# Tuning an antibody Fv against a Chloroflexota response regulator

The target is a response regulator transcription factor from Chloroflexota, possibly just one domain of it. The site spans a helical surface, nearby strands and loops that mix acidic residues with phenylalanines.

Target sequence: MARAEAVLRRVKGKVQQVLTRGAITLNETTGAVTVDDEPVALSQAQMALLATFMRHPNQVLTREQLISLTFSNDFEGFDRAIDSQIARLRKQINRDGREPIQTVYGAGYRFVSEDA

Starting Fv: VH: EVQLQESGPSLVKPSQTLSLTCSVTGDSVTNVIWSWIRKFPGNKLEYMGYIFGDILTFYHPSLKSRISITRDTSKNQYYLQLNSVTTEDTATYYCARFDFDYWGQGTSVTVSS VL: DIVLTQSPATLSVTPGDSVSLSCRASQSVDDELHWYQQKSHESPRLLIKYASELSSGIPSRFSGSGSGTDFTLSINSVETEDFGMYFCQQDYSQVNTFGGGTKLEIK

Here is the predicted structure of the unmutated complex.
Amino acid sequence: MARAEAVLRRVKGKVQQVLTRGAITLNETTGAVTVDDEPVALSQAQMALLATFMRHPNQVLTREQLISLTFSNDFEGFDRAIDSQIARLRKQINRDGREPIQTVYGAGYRFVSEDA
Amino acid sequence: EVQLQESGPSLVKPSQTLSLTCSVTGDSVTNVIWSWIRKFPGNKLEYMGYIFGDILTFYHPSLKSRISITRDTSKNQYYLQLNSVTTEDTATYYCARFDFDYWGQGTSVTVSS
Amino acid sequence: DIVLTQSPATLSVTPGDSVSLSCRASQSVDDELHWYQQKSHESPRLLIKYASELSSGIPSRFSGSGSGTDFTLSINSVETEDFGMYFCQQDYSQVNTFGGGTKLEIK
Repeated sequence: MARAEAVLRRVKGKVQQVLTRGAITLNETTGAVTVDDEPVALSQAQMALLATFMRHPNQVLTREQLISLTFSNDFEGFDRAIDSQIARLRKQINRDGREPIQTVYGAGYRFVSEDA
Repeated sequence: EVQLQESGPSLVKPSQTLSLTCSVTGDSVTNVIWSWIRKFPGNKLEYMGYIFGDILTFYHPSLKSRISITRDTSKNQYYLQLNSVTTEDTATYYCARFDFDYWGQGTSVTVSS
Repeated sequence: DIVLTQSPATLSVTPGDSVSLSCRASQSVDDELHWYQQKSHESPRLLIKYASELSSGIPSRFSGSGSGTDFTLSINSVETEDFGMYFCQQDYSQVNTFGGGTKLEIK
């Protein structure tokens, strides 16, 4: 599996790390996100979750894995919130005909990317 | 029990760099979002930014040229660096955990000649 | 930035009164609106998250309502420990903003 590589860009003398997966672009230095080149408003939790998914494209992640990678070293303190955060994130990044985060019934969630 | 404690200088001269430390006990700074917030005289709160993991950061656009948030997992600390301060940076600085359910007690910083 | 306007700036009440505090956003923030209490010389304390969800350990006399641009924090039968500052905060976007606060004081 070819890994997508972070792109380093210099903007006003600063080096920035940019991830791109299909129509979604994430600047990990600035926290800026676009979908189809249009800015998207994400909360801190949604941003962290998107970054986690974009770093693990096409990988089925269980709720436990998502929480451990994103939100809490204390899994029990966050386990009921993960589905709500996925729903909130989908609301911001889904477009007609494109739903990059898929539910994998009985297993968890997967960020689908053709360029991984 | 999760506890956060800010530490650093209470007085910084204009044009210098403000450096603050947040010491965390009862949790690890590795995978959770860790934030800095400040409260200006007159009770105005400003969200400054966060760190998540090694490289994901967010900085308020008004601060993005001057601010850096970093962490040291071996000390279980995270840090604020604010360059080129002016008197307008005088505030009480707080560190806080995700969803702001845990806050430090705050540290008062005055920027003055 | 999304501007949060809180009203009134000050609310003077007698313990036992019921009150409502308003927060209005300059654009829709859906339900991504949270309420904090800050007493003198203390750090802010989370009361309500996502407009209406009571935070753990917060007394049930606190409640929140609203969505979009208009939000309300209600305190049923104010107690003496409730006096202090109340702030709303949005995290609809990563450029989080806070309202200017409402001071709840004894009449």

Numbering is sequential along each chain. Binder residues carry VH or VL, and unprefixed residues belong to the target. All structures and rankings here come from prediction, not measurement. Each mutant is compared with its template, the best design so far.

## VL E32Y and VL S93T

With VL E32Y and VL S93T, the mutant ranks higher and becomes the template. The CDR-L1 glutamate's salt bridge to R88 gives way to tyrosine packing against S43 and R88, while the Q46 hydrogen bond survives. The threonine, like the serine, only grazes the target. VL Y92 gains a backbone hydrogen bond to R88, and VL D31 loses its salt bridge there. Charge pairing with R88 therefore seems dispensable, though neither mutation can be credited alone.

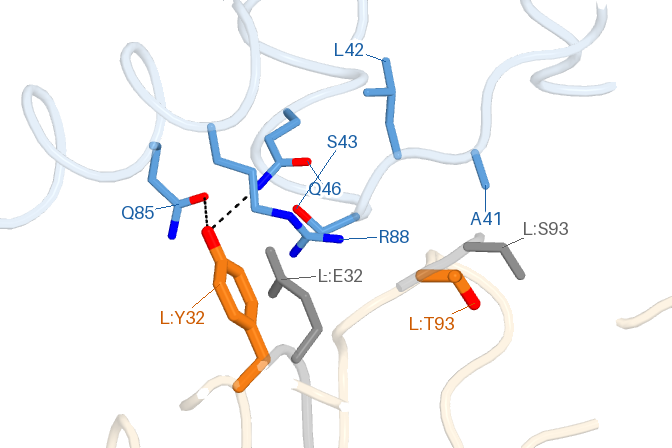
VL E32Y and VL S93T near S43, Q46 and R88, with old side chains gray, new ones orange and target residues blue. Throughout, dashed lines are the polar contacts of just the one model drawn; a bond that most other predictions lack is treated as absent in the text.

## VH Y59R and VH R97K

Pairing VH Y59R with VH R97K weakens the modelled interaction. The new arginine merely brushes T29. In CDR-H3, lysine keeps the charge of VH R97 but loses its S72 hydrogen bond and D74 salt bridge, suggesting that the guanidinium's reach and geometry matter.

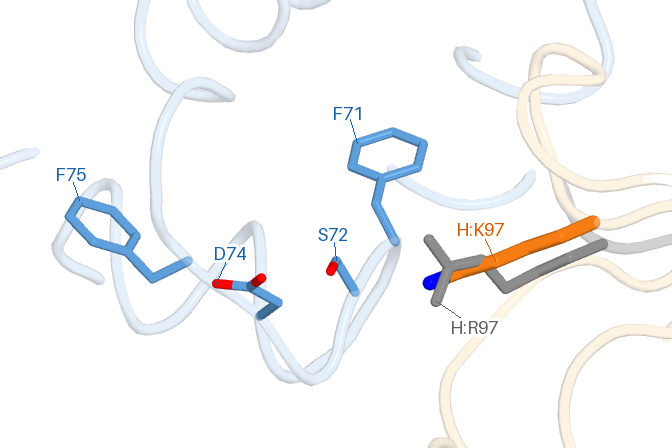
VH R97K beside F71, S72, D74 and F75.

## VH F52L and VL Y32D

The VH F52L, VL Y32D mutant ranks far worse. It cannot be placed reliably, so we have only the old contacts: VH F52 against A48 and T70, and VL Y32 against S43, Q46 and R88. Removing these rings together may cost too much packing.

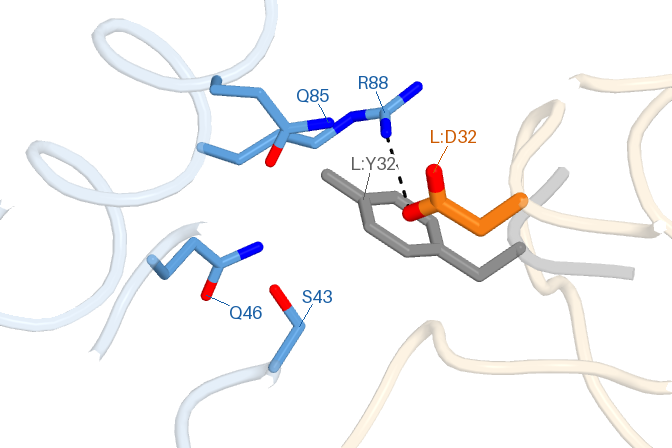
VL Y32D with S43, Q46, Q85 and R88.

## VH L56H and VL Y32H

VH L56H plus VL Y32H is expected to reduce affinity. The VH histidine retains leucine's packing against E28 and M47, but neighbouring VH T57 loses its hydrogen bonds to the E28 and T29 backbone. The VL histidine only skims the tyrosine's partners. Either loss could contribute.

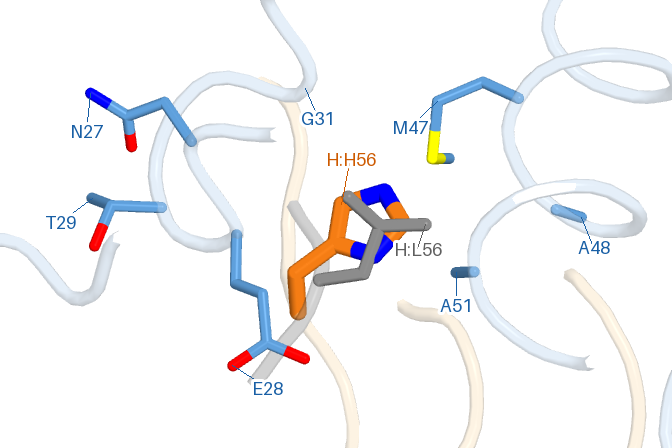
VH L56H among E28, T29, M47 and A51.

## VH I55T and VH D99G

The modelled interaction gets stronger with VH I55T and VH D99G, and both are carried forward. Where isoleucine rests against Q17 and E28, threonine keeps the E28 packing and adds hydrogen bonds to E28 and R55, plausibly a better match for this polar patch. Glycine removes an aspartate that hardly reaches F75, perhaps easing repulsion from the acidic loop. VH T57 also gains a backbone hydrogen bond with G31.

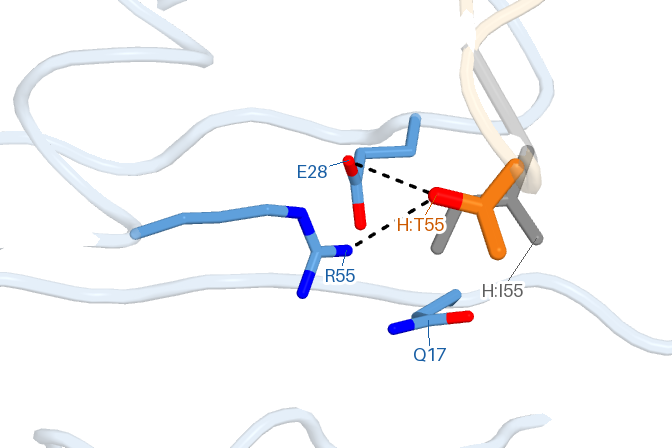
VH I55T beside Q17, E28 and R55.

## VH L56E and VL Y50L

Combining VH L56E and VL Y50L gives a mutant that ranks much lower. No dependable binding mode emerges. In the template, VH L56 lies against E28 and M47, probably a poor home for a carboxylate, and VL Y50 makes a hydrogen bond to Q85 that leucine's side chain cannot.

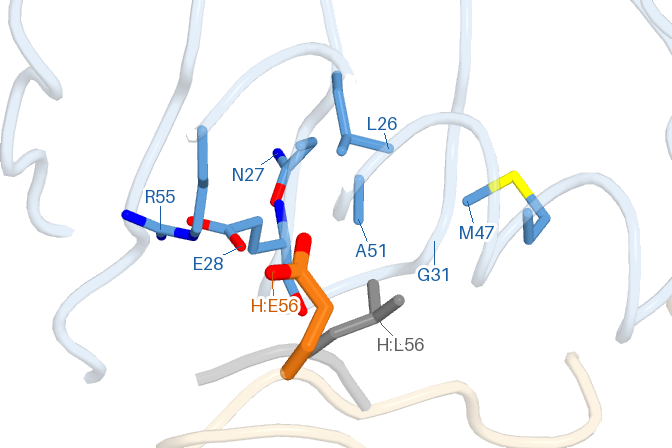
VH L56E laid onto the template's pose, near E28, M47 and R55.

## VL Y32T and VL Y50S

VL Y32T with VL Y50S leaves the ranking about the same. The smaller side chains give up packing against S43 and R88 and hydrogen bonds to Q46 and Q85, while VL D31 regains its R88 salt bridge, possibly compensating. Neither tyrosine appears essential, so the earlier gain with VL E32Y need not come from the ring. The template stays.

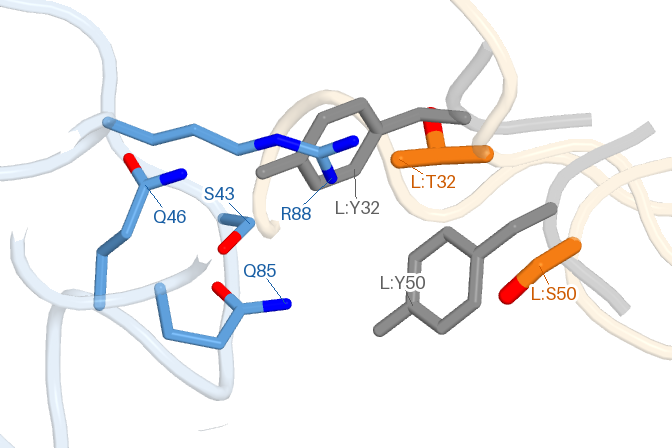
VL Y32T and VL Y50S near S43, Q46, Q85 and R88.

## VH V29I and VH V32N

Together, VH V29I and VH V32N are expected to enhance affinity, and this mutant becomes the template. VH position 29 makes no lasting target contact with either side chain. At VH position 32, valine simply leans on F71 and S72, whereas asparagine keeps the F71 packing, hydrogen-bonds to S72 and pairs backbone to backbone with T70. VH F98 also picks up F78. The asparagine is the likelier contributor, although isoleucine could help shape CDR-H1.

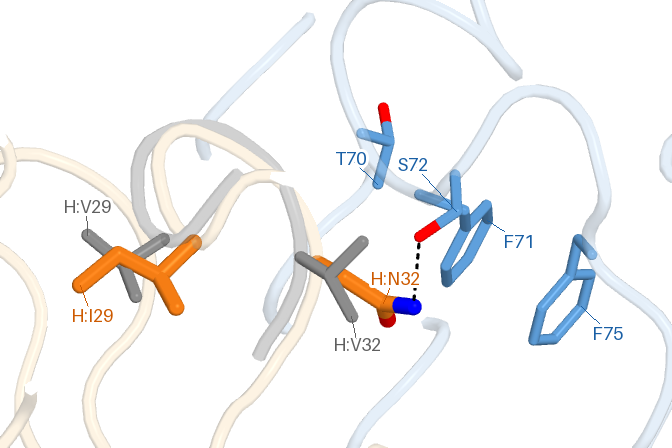
VH V32N and VH V29I with T70, F71, S72 and F75.

## VH N31L and VH T57S

The VH N31L, VH T57S mutant ranks roughly level and is not kept. Leucine trades a hydrogen bond to the S68 backbone for F71 packing, and VH N32 loses its bond to S72. Serine preserves threonine's hydrogen bonds with E28, T29 and G31, so the methyl group seems unimportant.

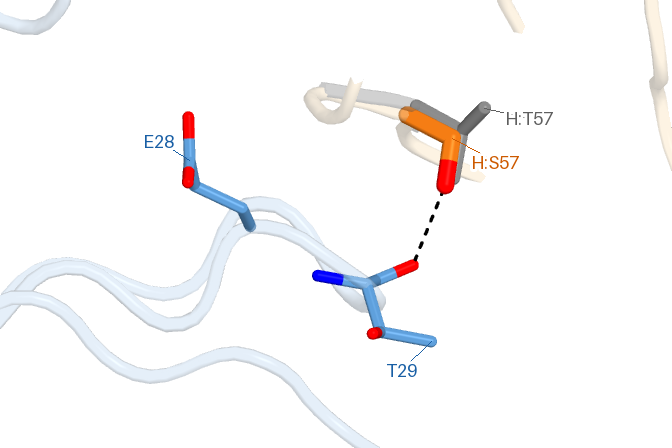
VH T57S beside E28 and T29.

## VH F58N and VL K49D

With VH F58N and VL K49D, the design ranks far lower. Its placement becomes uncertain. VH F58 has only a glancing contact with T30 in the template, but framework residue VL K49 hydrogen-bonds to the E76 and G77 backbone, lies against F78 and forms a salt bridge with D79. Reversing its charge beside that acidic loop is the more plausible cause.

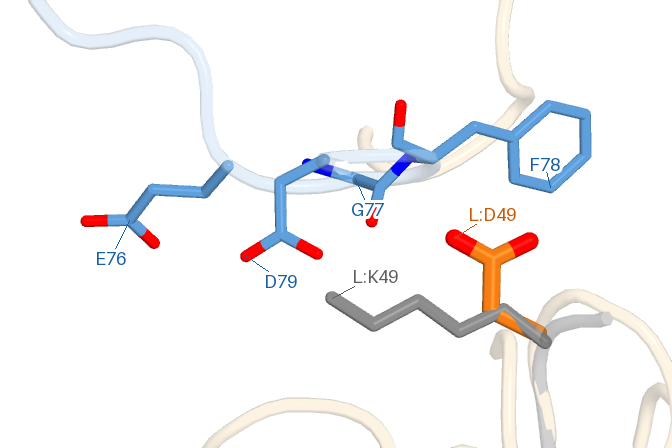
VL K49D laid onto the template's pose, beside E76, G77, F78 and D79.

## VH N32Y and VH I33Y

VH N32Y and VH I33Y make the modelled interaction much weaker. The prediction settles on no clear complex. The original residues fit against T70 through S72 and against Q44 and A48, respectively, and adjacent tyrosines may be too bulky there.

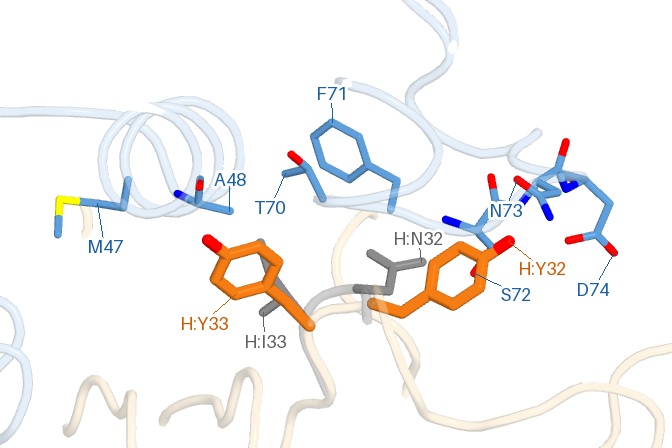
VH N32Y and VH I33Y laid onto the template's pose, near A48, T70, F71 and S72.

## VH N32L and VH T57E

The mutant carrying VH N32L and VH T57E ranks worse. Leucine touches F71 and S72 but lacks asparagine's hydrogen bonds to T70 and S72. Glutamate reaches R9 for a salt bridge and keeps the E28 backbone pairing, yet loses the bonds to T29 and G31. The new charge pair apparently cannot repay those losses.

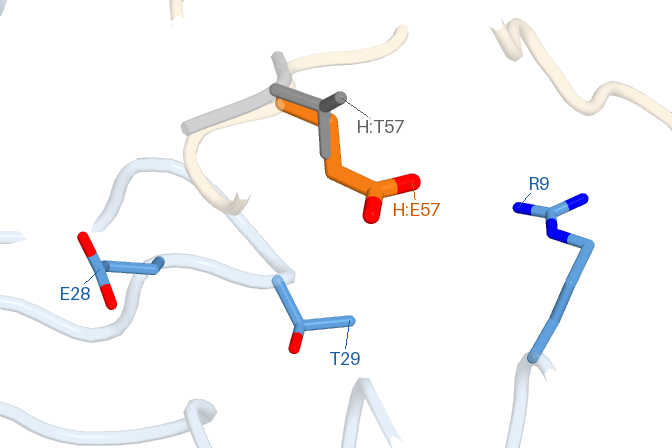
VH T57E with R9, E28 and T29.

## VL D31N and VL K49R

Predicted affinity hardly moves with VL D31N and VL K49R, so the template stands. Asparagine drops the R80 salt bridge. Arginine keeps lysine's bond to the E76 backbone, loses the G77, F78 and D79 contacts, and approaches the like-charged R80. The contacts do not explain why this is tolerated.

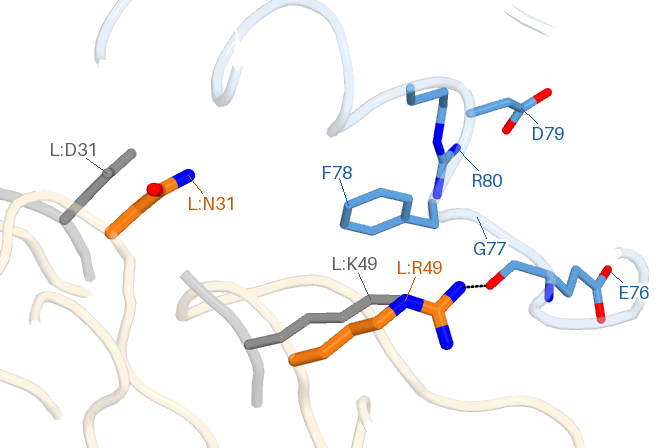
VL K49R and VL D31N along E76 through R80.

## VH D27N and VH G99P

VH D27N plus VH G99P ranks about even and is not adopted. Asparagine turns a like-charge approach to D74 into a hydrogen bond, and proline settles against F75, which glycine scarcely meets. Hydrogen bonds from VH positions 27 and 32 to S72 disappear, perhaps cancelling the gains.

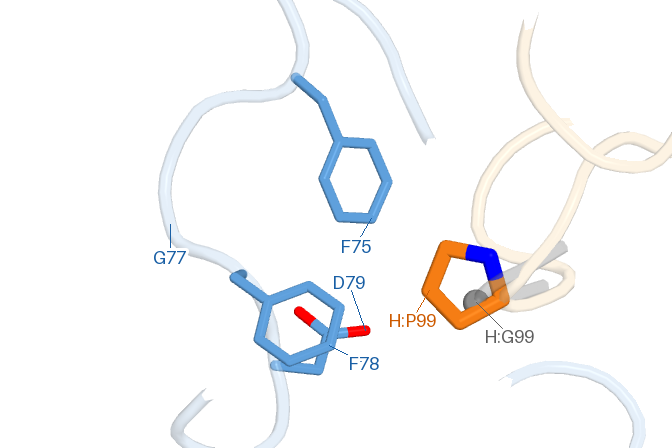
VH G99P near F75, G77, F78 and D79.

## VH R97Y and VL Q94Y

Introducing VH R97Y and VL Q94Y is expected to reduce affinity sharply. The mutant has no trustworthy pose to inspect. Tyrosine cannot reproduce the salt bridge from VH R97 to D74. In CDR-L3, a ring may also crowd the spot where VL Q94 hydrogen-bonds with G31, L42 and Q44 and nestles against M47.

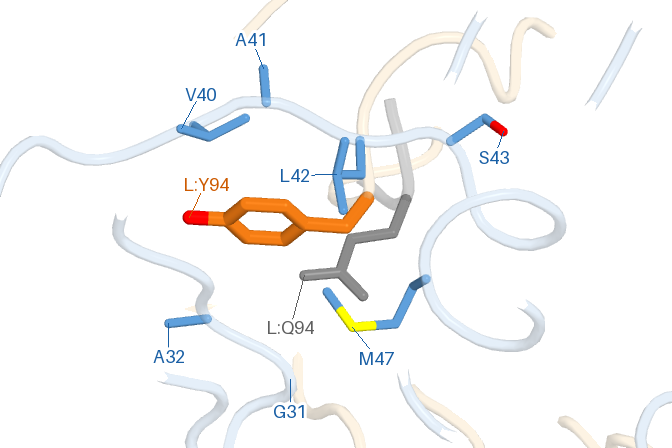
VL Q94Y among G31, L42, S43 and M47.

## VH N31R and VH D101V

VH N31R with VH D101V leaves the modelled interaction essentially unchanged, and neither is retained. Arginine shifts the contacts from S68 and L69 to F71, while valine exchanges a hydrogen bond to the G77 backbone for E76 packing. Both positions seem able to find alternative partners.

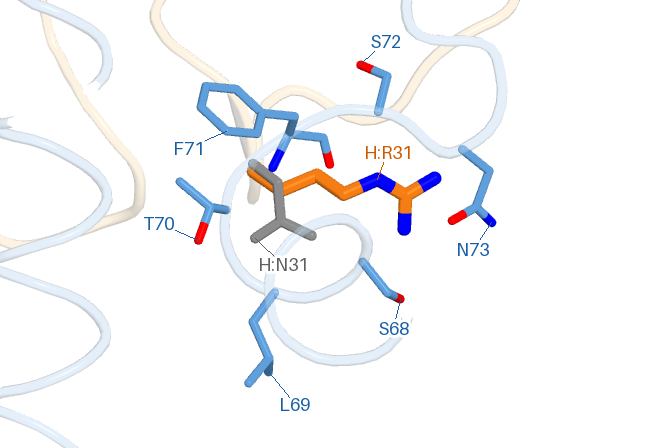
VH N31R along S68 through N73.

## The final design and what the target wants

The best design combines VH V29I, VH V32N, VH I55T, VH D99G, VL E32Y and VL S93T. It ranks far higher than the start, with a confidently predicted interface.

Final Fv: VH: EVQLQESGPSLVKPSQTLSLTCSVTGDSITNNIWSWIRKFPGNKLEYMGYIFGDTLTFYHPSLKSRISITRDTSKNQYYLQLNSVTTEDTATYYCARFGFDYWGQGTSVTVSS VL: DIVLTQSPATLSVTPGDSVSLSCRASQSVDDYLHWYQQKSHESPRLLIKYASELSSGIPSRFSGSGSGTDFTLSINSVETEDFGMYFCQQDYTQVNTFGGGTKLEIK

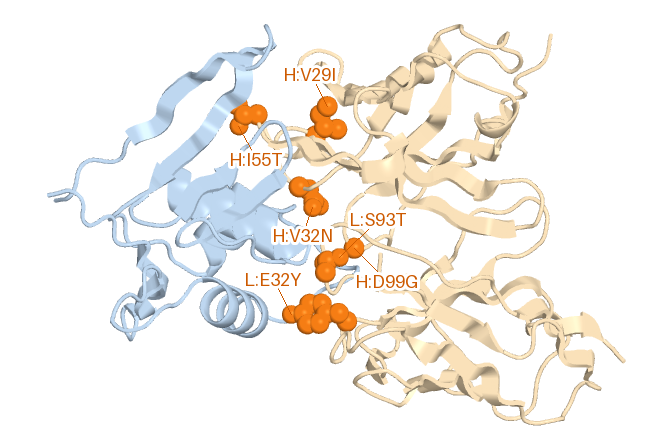
The whole final complex, with the target pale blue, the binder pale orange and side chains that differ from the start as orange spheres.

The predictions favor compact hydrogen-bonding residues along the target's loops: asparagine at VH 32 facing T70 through S72, threonine at VH 55 beside E28, and threonine or serine at VH 57. Hydrophobic packing comes from VH I33, VH F52 and VH L56 on the helix around M47 and A48, and from VH F98, never varied, among F71, F75 and F78. The predictions also favor keeping arginine at VH 97, glutamine at VL 94 and a positive side chain at VL 49.

VH 31 appears permissive, and VL 32 and VL 50 accept either tyrosines or small hydroxyl residues. The changes to avoid are acids at VH 56, VL 49 and probably VL 32, added rings at VH 32, VH 33 and VL 94, and trading backbone hydrogen bonds for an outlying salt bridge. Because the mutations come in pairs, each single-position preference remains an inference.